Client: The target is a PAAR domain-containing protein from Comamonadaceae, possibly just one domain of it.

Its sequence is: MRDADNRRVVRLGDPTDHHGNVITALDFIVQGIAVAAEDCMTWFPKCKGSFRILTLRVGRKHMGKTIAYEGDLTECGARLISTLRA

The starting minibinder, 69 residues long, is: MSKEEIIEETFGEMVANIVAIRNAIAALASAKGEYETKSPETMALNRQLRGKQRAFVEFFEEGERILAQ

Here is the predicted structure of the unmutated complex.
Amino acid sequence: MRDADNRRVVRLGDPTDHHGNVITALDFIVQGIAVAAEDCMTWFPKCKGSFRILTLRVGRKHMGKTIAYEGDLTECGARLISTLRA
Amino acid sequence: MSKEEIIEETFGEMVANIVAIRNAIAALASAKGEYETKSPETMALNRQLRGKQRAFVEFFEEGERILAQ
């Protein structure tokens, strides 16, 4: 699943560019793994903190939350990385 | 070790478990060549993953409450 700019959807467990990981997700499954959205949690071991996913673009929603795609940011400025198969 | 250090180390272990299970799902889907996986193995791993996610959230909330005391 990709957005209009061909960005891959971010899913539960996907990494960030700050060595964090997506920890919560919606009930929507893509390629066997739950999809992440705005306000889903990430965990960063170095910062020892949890940060919400921010979706800075208008986009597809599920249950009122905008779906997260690669390149979206967290509250601490980390960028999400998608592991979706092409 | 302080309460904070113990709680934060436990978070790291829970995250590692979540990531390991989701990687196992991805490997299984790749090995079977299935894009949408409804196999019993994948469905069982997904149930386990949701349980681990729920446990993380519950532990995070409890840890925040303890540290706020």
């Amino acid at each position: 699943m990709r957005d209009a700019d061909n960005r891959r959807v971010v899913r539960l467990g996907d990494p960030t560019d700050h060595h964090g990981n997506v920890i919560t997700a919606l009930d929507f499954i893509v390629q066997g793994i739950a999809v992440a959205a705005e306000d889903c949690m990430t965990w960063f071991p170095k910062c020892k903190g949890s940060f919400r996913i921010l979706t800075l673009r208008v986009g597809r929603k599920h249950m009122g939350k905008t779906i997260a795609y690669e390149g979206d940011l967290t509250e601490c400025g980390a960028r999400l990385i998608s592991t979706l198969r092409a | 070790m302080s309460k904070e250090e113990i709680i934060e180390e436990t978070f790291g272990e829970m995250v590692a478990n979540i990531v390991a299970i989701r990687n196992a799902i991805a490997a299984l889907a790749s090995a079977k060549g299935e894009y949408e996986t409804k196999s019993p193995e994948t469905m069982a791993l997904n149930r386990q993953l949701r349980g681990k996610q729920r446990a993380f959230v519950e532990f995070f909330e409890e840890g925040e409450r303890i540290l706020a005391q």

What site does it cover?

Consultant: A patch of strands and loops, met by two binder helices. The target offers nonpolar side chains such as L12, I23, M41 and W43, along with the charged D14 and K48. Every structure and binding outcome here is a computed prediction, and none is measured.

Client: Taking the start as the reference, is binding gained or reduced with the binder mutation V15F?

Consultant: Greatly reduced, in the prediction. V15, on the binder's first helix, rests against target I23 and W43. Phenylalanine is probably too bulky for that space, though the variant has no reliable pose to confirm it.

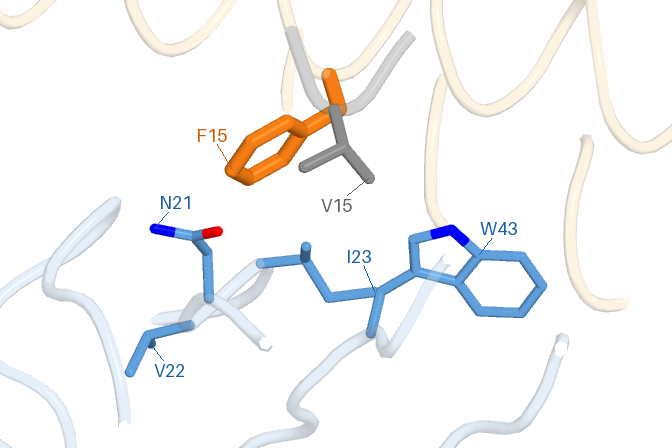
V15F near target I23 and W43, with the old side chain gray, the new one orange and target residues blue. Dashes in these pictures mark polar contacts in a single prediction; the text goes by what most predictions agree on, which may be fewer bonds.

Client: Tell me whether V15L binds better or worse than the reference.

Consultant: It is predicted to bind worse, and its placement is uncertain. Leucine stays nonpolar and adds just one carbon, which suggests there is little room beside target I23 and W43.

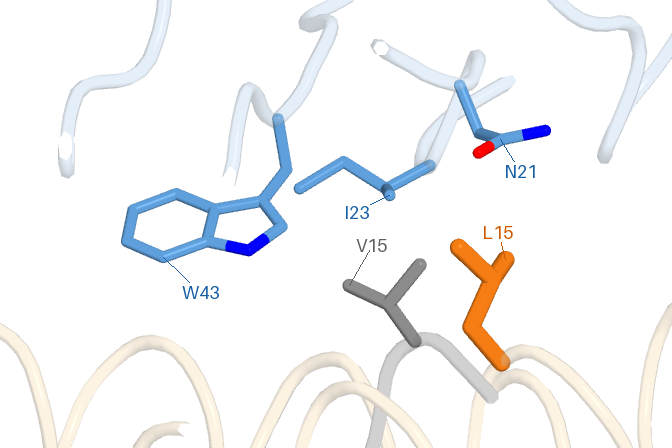
V15L with target N21, I23 and W43.

Client: Would I25Y with N46W hurt the binder's grip?

Consultant: Yes, predicted binding is far weaker. Binder I25 only grazes target G32 and I33, while N46, on the second helix, hydrogen bonds to the target's G32 backbone. Two large rings may crowd that loop, but no dependable pose emerges, and neither mutation can be blamed alone.

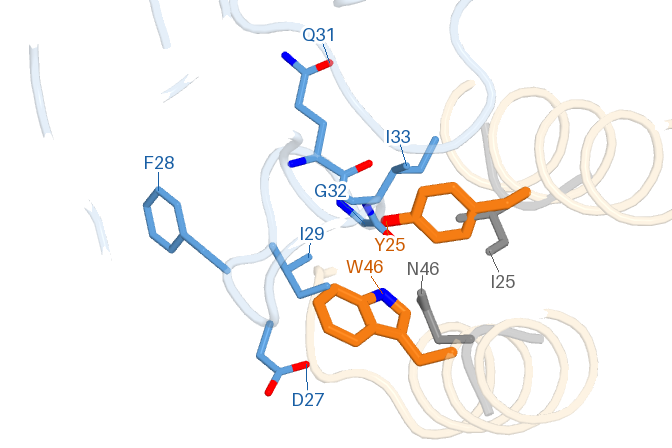
I25Y and N46W laid onto the reference pose, near target Q31, G32 and I33.

Client: Is binding gained or reduced with R22K and F60A?

Consultant: Reduced, as modelled. Binder R22, on the first helix, forms a salt bridge with target D14 and hydrogen bonds to target T83 and the L12 backbone. Binder F60 lies against target M41 and S50. The variant cannot be placed with confidence, and either mutation could contribute.

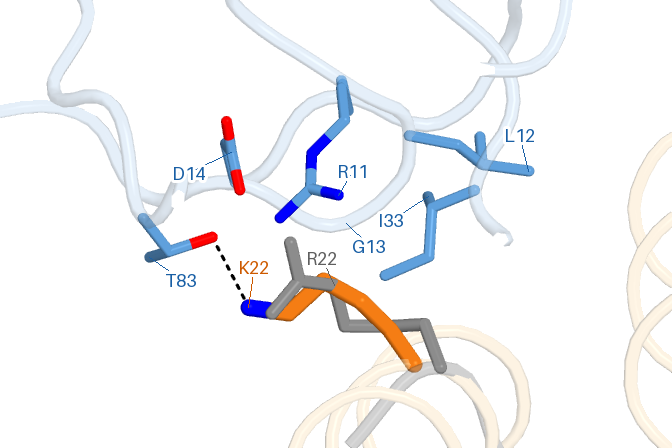
R22K with target L12, D14 and T83.

Client: Does R22Q with Y35Q leave binding better or worse?

Consultant: Worse, by prediction, with no trustworthy pose. Glutamine lacks the charge to pair with target D14. Binder Y35, in a loop, only brushes target Q31, so R22Q is the likelier cause, though it isn't isolated.

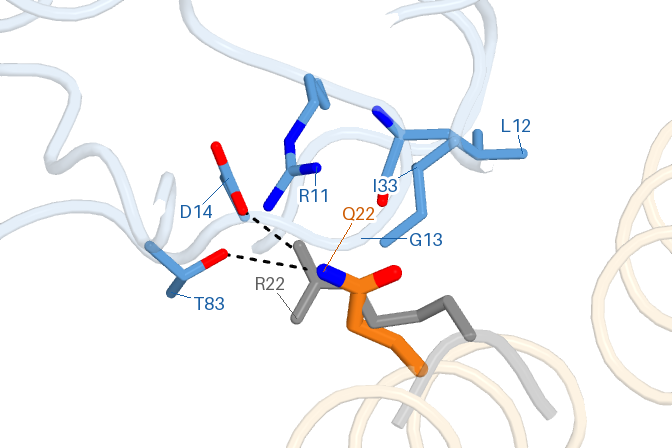
R22Q with target L12, D14 and T83.

Client: Would Q53R hurt the grip on the target?

Consultant: Yes, it is expected to weaken binding. Q53, on the binder's second helix, sits against target T24. A longer, positive side chain may fit poorly there, but the variant's pose is too uncertain to tell.

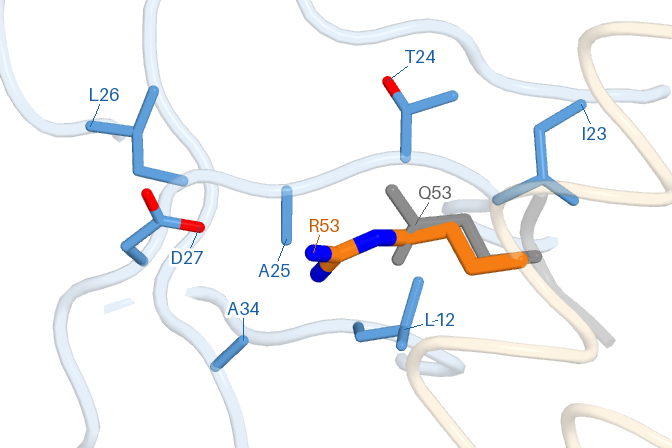
Q53R with target I23, T24 and A25.

Client: Is binding gained or reduced with F60Y?

Consultant: Neither; predicted binding is about unchanged. Both rings reach from the second helix to target M41 and S50, and the added hydroxyl seems to matter little.

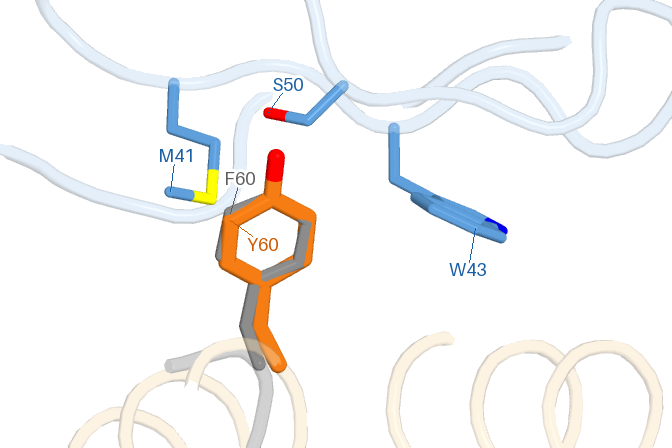
F60Y with target M41, W43 and S50.

Client: Tell me whether R22Y with E36M binds better or worse than the reference.

Consultant: Far worse, in the prediction. Binder E36 is a loop residue with no lasting target contact, whereas tyrosine at 22 cannot make the salt bridge to target D14. That points toward R22Y, but with two mutations and no reliable pose it remains an inference.

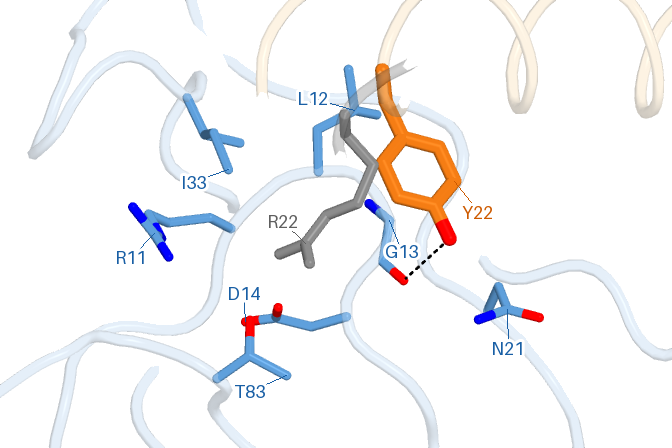
R22Y with target L12, D14 and I33.

Client: Would R22T alone hurt the grip?

Consultant: Yes, modelled binding weakens, and the pose becomes uncertain. Threonine is short and neutral, so it probably cannot span target L12, D14 and T83 as arginine does.

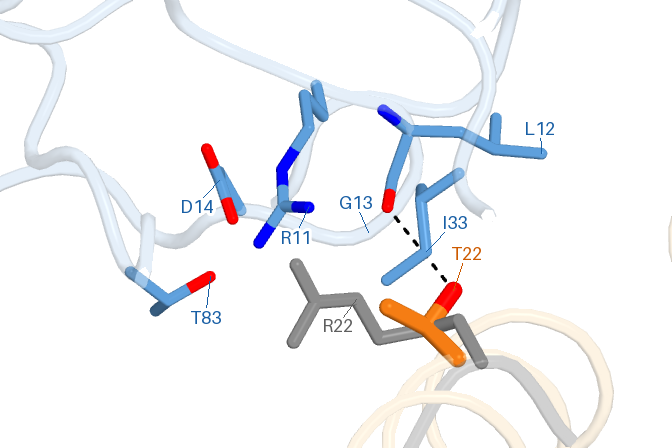
R22T with target L12, D14 and T83.

Client: Is binding gained or reduced with R22K by itself?

Consultant: Reduced, as computed, again without a dependable pose. Lysine keeps the positive charge, so charge alone appears insufficient. Arginine's flat guanidinium group can donate several hydrogen bonds at once, which may be why it suits this spot despite the like charge of target R11 nearby.

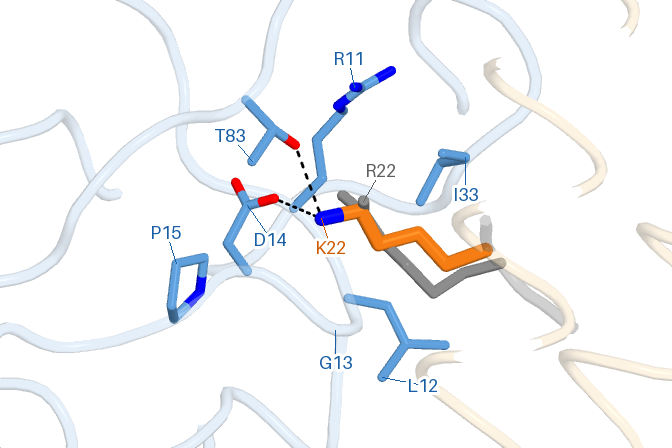
R22K with target R11, L12, D14 and T83.

Client: Does F11L leave binding better or worse?

Consultant: Better, by prediction, and this variant becomes the reference. Leucine, on the first helix, meets target W43 as phenylalanine does. Elsewhere, binder I25 now settles against target I33, and binder Q53 gains a hydrogen bond to the target's I23 backbone. The smaller side chain may let the helices seat more closely.

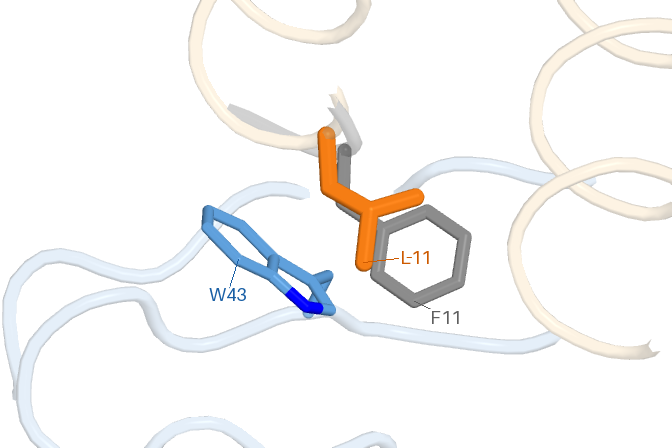
F11L with target W43.

Client: Would R22M with F56L hurt this reference's grip?

Consultant: Yes, predicted binding weakens. The binder adopts a different pose, in which neither new residue holds a steady contact. It loses arginine's polar network and the packing of its F56 ring against target I23, M41 and W43; the two losses cannot be weighed separately.

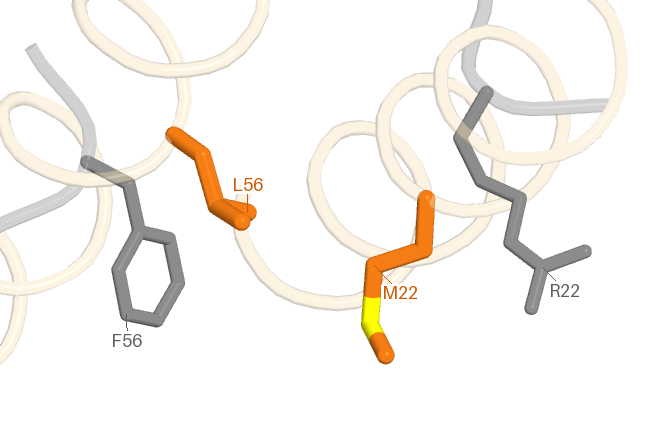
R22M and F56L, with the old binder laid onto the new pose and no target residue close enough to draw.

Client: Is binding gained or reduced with L11I and Q53E?

Consultant: Gained, as modelled, so both carry into the new reference. Binder I11 still touches target W43. Binder E53 stays against target T24, but hydrogen bonds to the target backbone at A25 instead of I23, plausibly because a carboxylate is a good partner for a backbone NH. The gain comes despite binder V15 losing contact with target N21, and binder F56 with target W43. This variant alone cannot divide the credit.

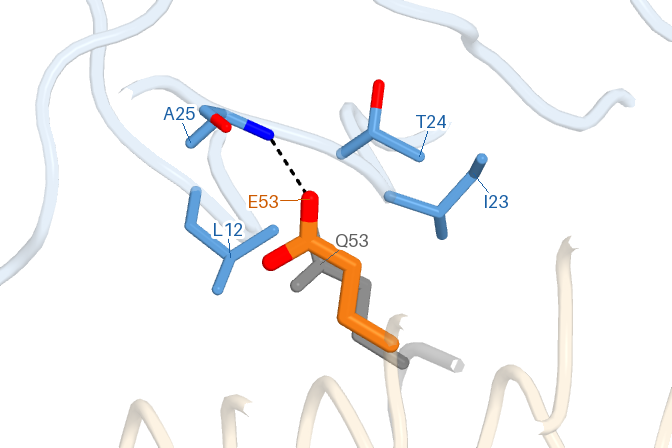
Q53E with target I23, T24 and A25.

Client: Tell me whether E34A with T37I binds better or worse than that reference.

Consultant: Far worse, in the prediction. Both sit in the binder's loop. E34 makes a backbone hydrogen bond to target R85, while A34 has no stable contact. T37 skims target G32, while I37 leans on target Q31. Losing the hydrogen bond or reshaping the loop may be responsible, but neither mutation is isolated.

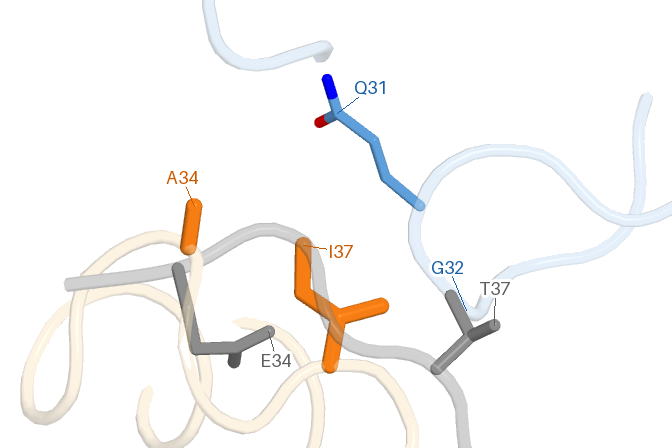
E34A and T37I near target Q31 and G32, with the old binder laid onto the new pose.

Client: Would E8Y hurt the grip?

Consultant: No, binding is expected to hold about steady, and the reference keeps E8. This first-helix glutamate forms a salt bridge with target K48. Tyrosine gives that up but lies against both target K48 and W43, apparently an even trade.

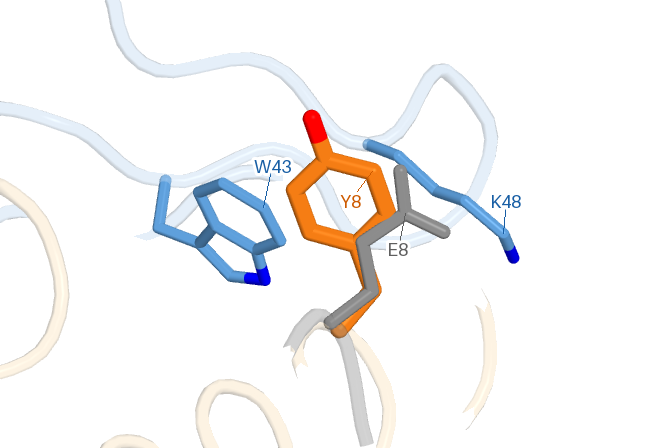
E8Y with target W43 and K48.

Client: Is binding gained or reduced with V15A and S30E?

Consultant: Gained, by prediction, making this the reference. Binder A15 still reaches target I23 and W43, and binder E30, like the serine, hardly meets target R85. Binder R50 gains a hydrogen bond to the target's L26 backbone. Closer seating around a small residue would fit the losses with V15F and V15L, though S30E may also contribute through longer-range attraction.

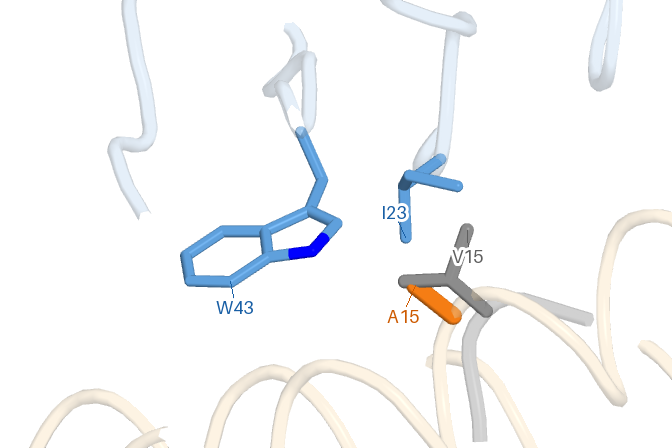
V15A with target I23 and W43.

Client: Does I11L leave binding better or worse?

Consultant: Better, as computed, and it is kept. Both side chains contact target W43, so the contacts don't explain the difference; leucine's greater preference for helices might. The result also hints that Q53E drives the gain in its pairing with L11I, although the surrounding sequence now differs.

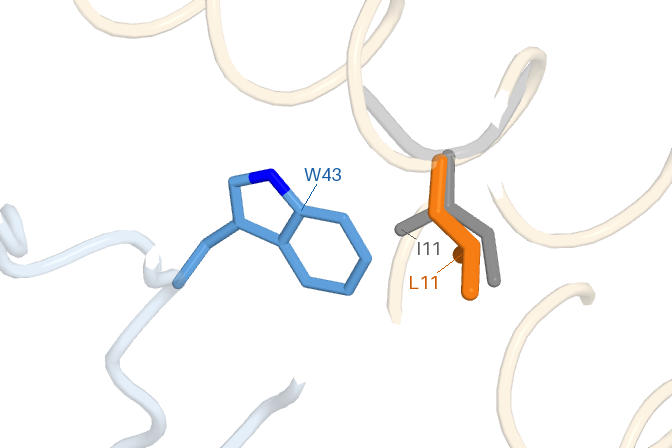
I11L with target W43.

Client: Which design is best overall?

Consultant: That variant, which is predicted to bind far better than the start and has a confidently modelled interface. It carries F11L, V15A, S30E and Q53E.

Its sequence is: MSKEEIIEETLGEMAANIVAIRNAIAALAEAKGEYETKSPETMALNRQLRGKERAFVEFFEEGERILAQ

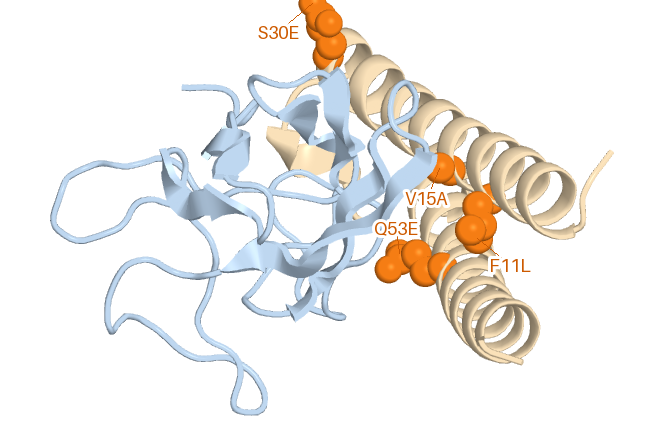
The final complex, with the target pale blue, the binder pale orange and side chains that differ from the start as orange spheres.

Client: What does this target want from a binder?

Consultant: The predictions favor arginine at binder position 22, linking target D14, T83 and the L12 backbone. Around target I23 and W43, they favor modest nonpolar side chains: leucine at binder position 11 and a small residue at 15. On the second helix, the best design keeps rings at 56 and 60 over target M41, with phenylalanine or tyrosine acceptable at 60. Binder I18 and L49 cover target L12, while binder N46, R50 and E53 hydrogen bond to the backbone of target loops. Binder position 8 accepts glutamate or tyrosine.

The predictions argue against replacing the binder's R22, even with lysine, enlarging position 15 beyond valine, or putting arginine at 53. They also disfavor large rings at 25 and 46 and the loop mutations E34A and T37I, though that evidence applies only to each pair as a whole.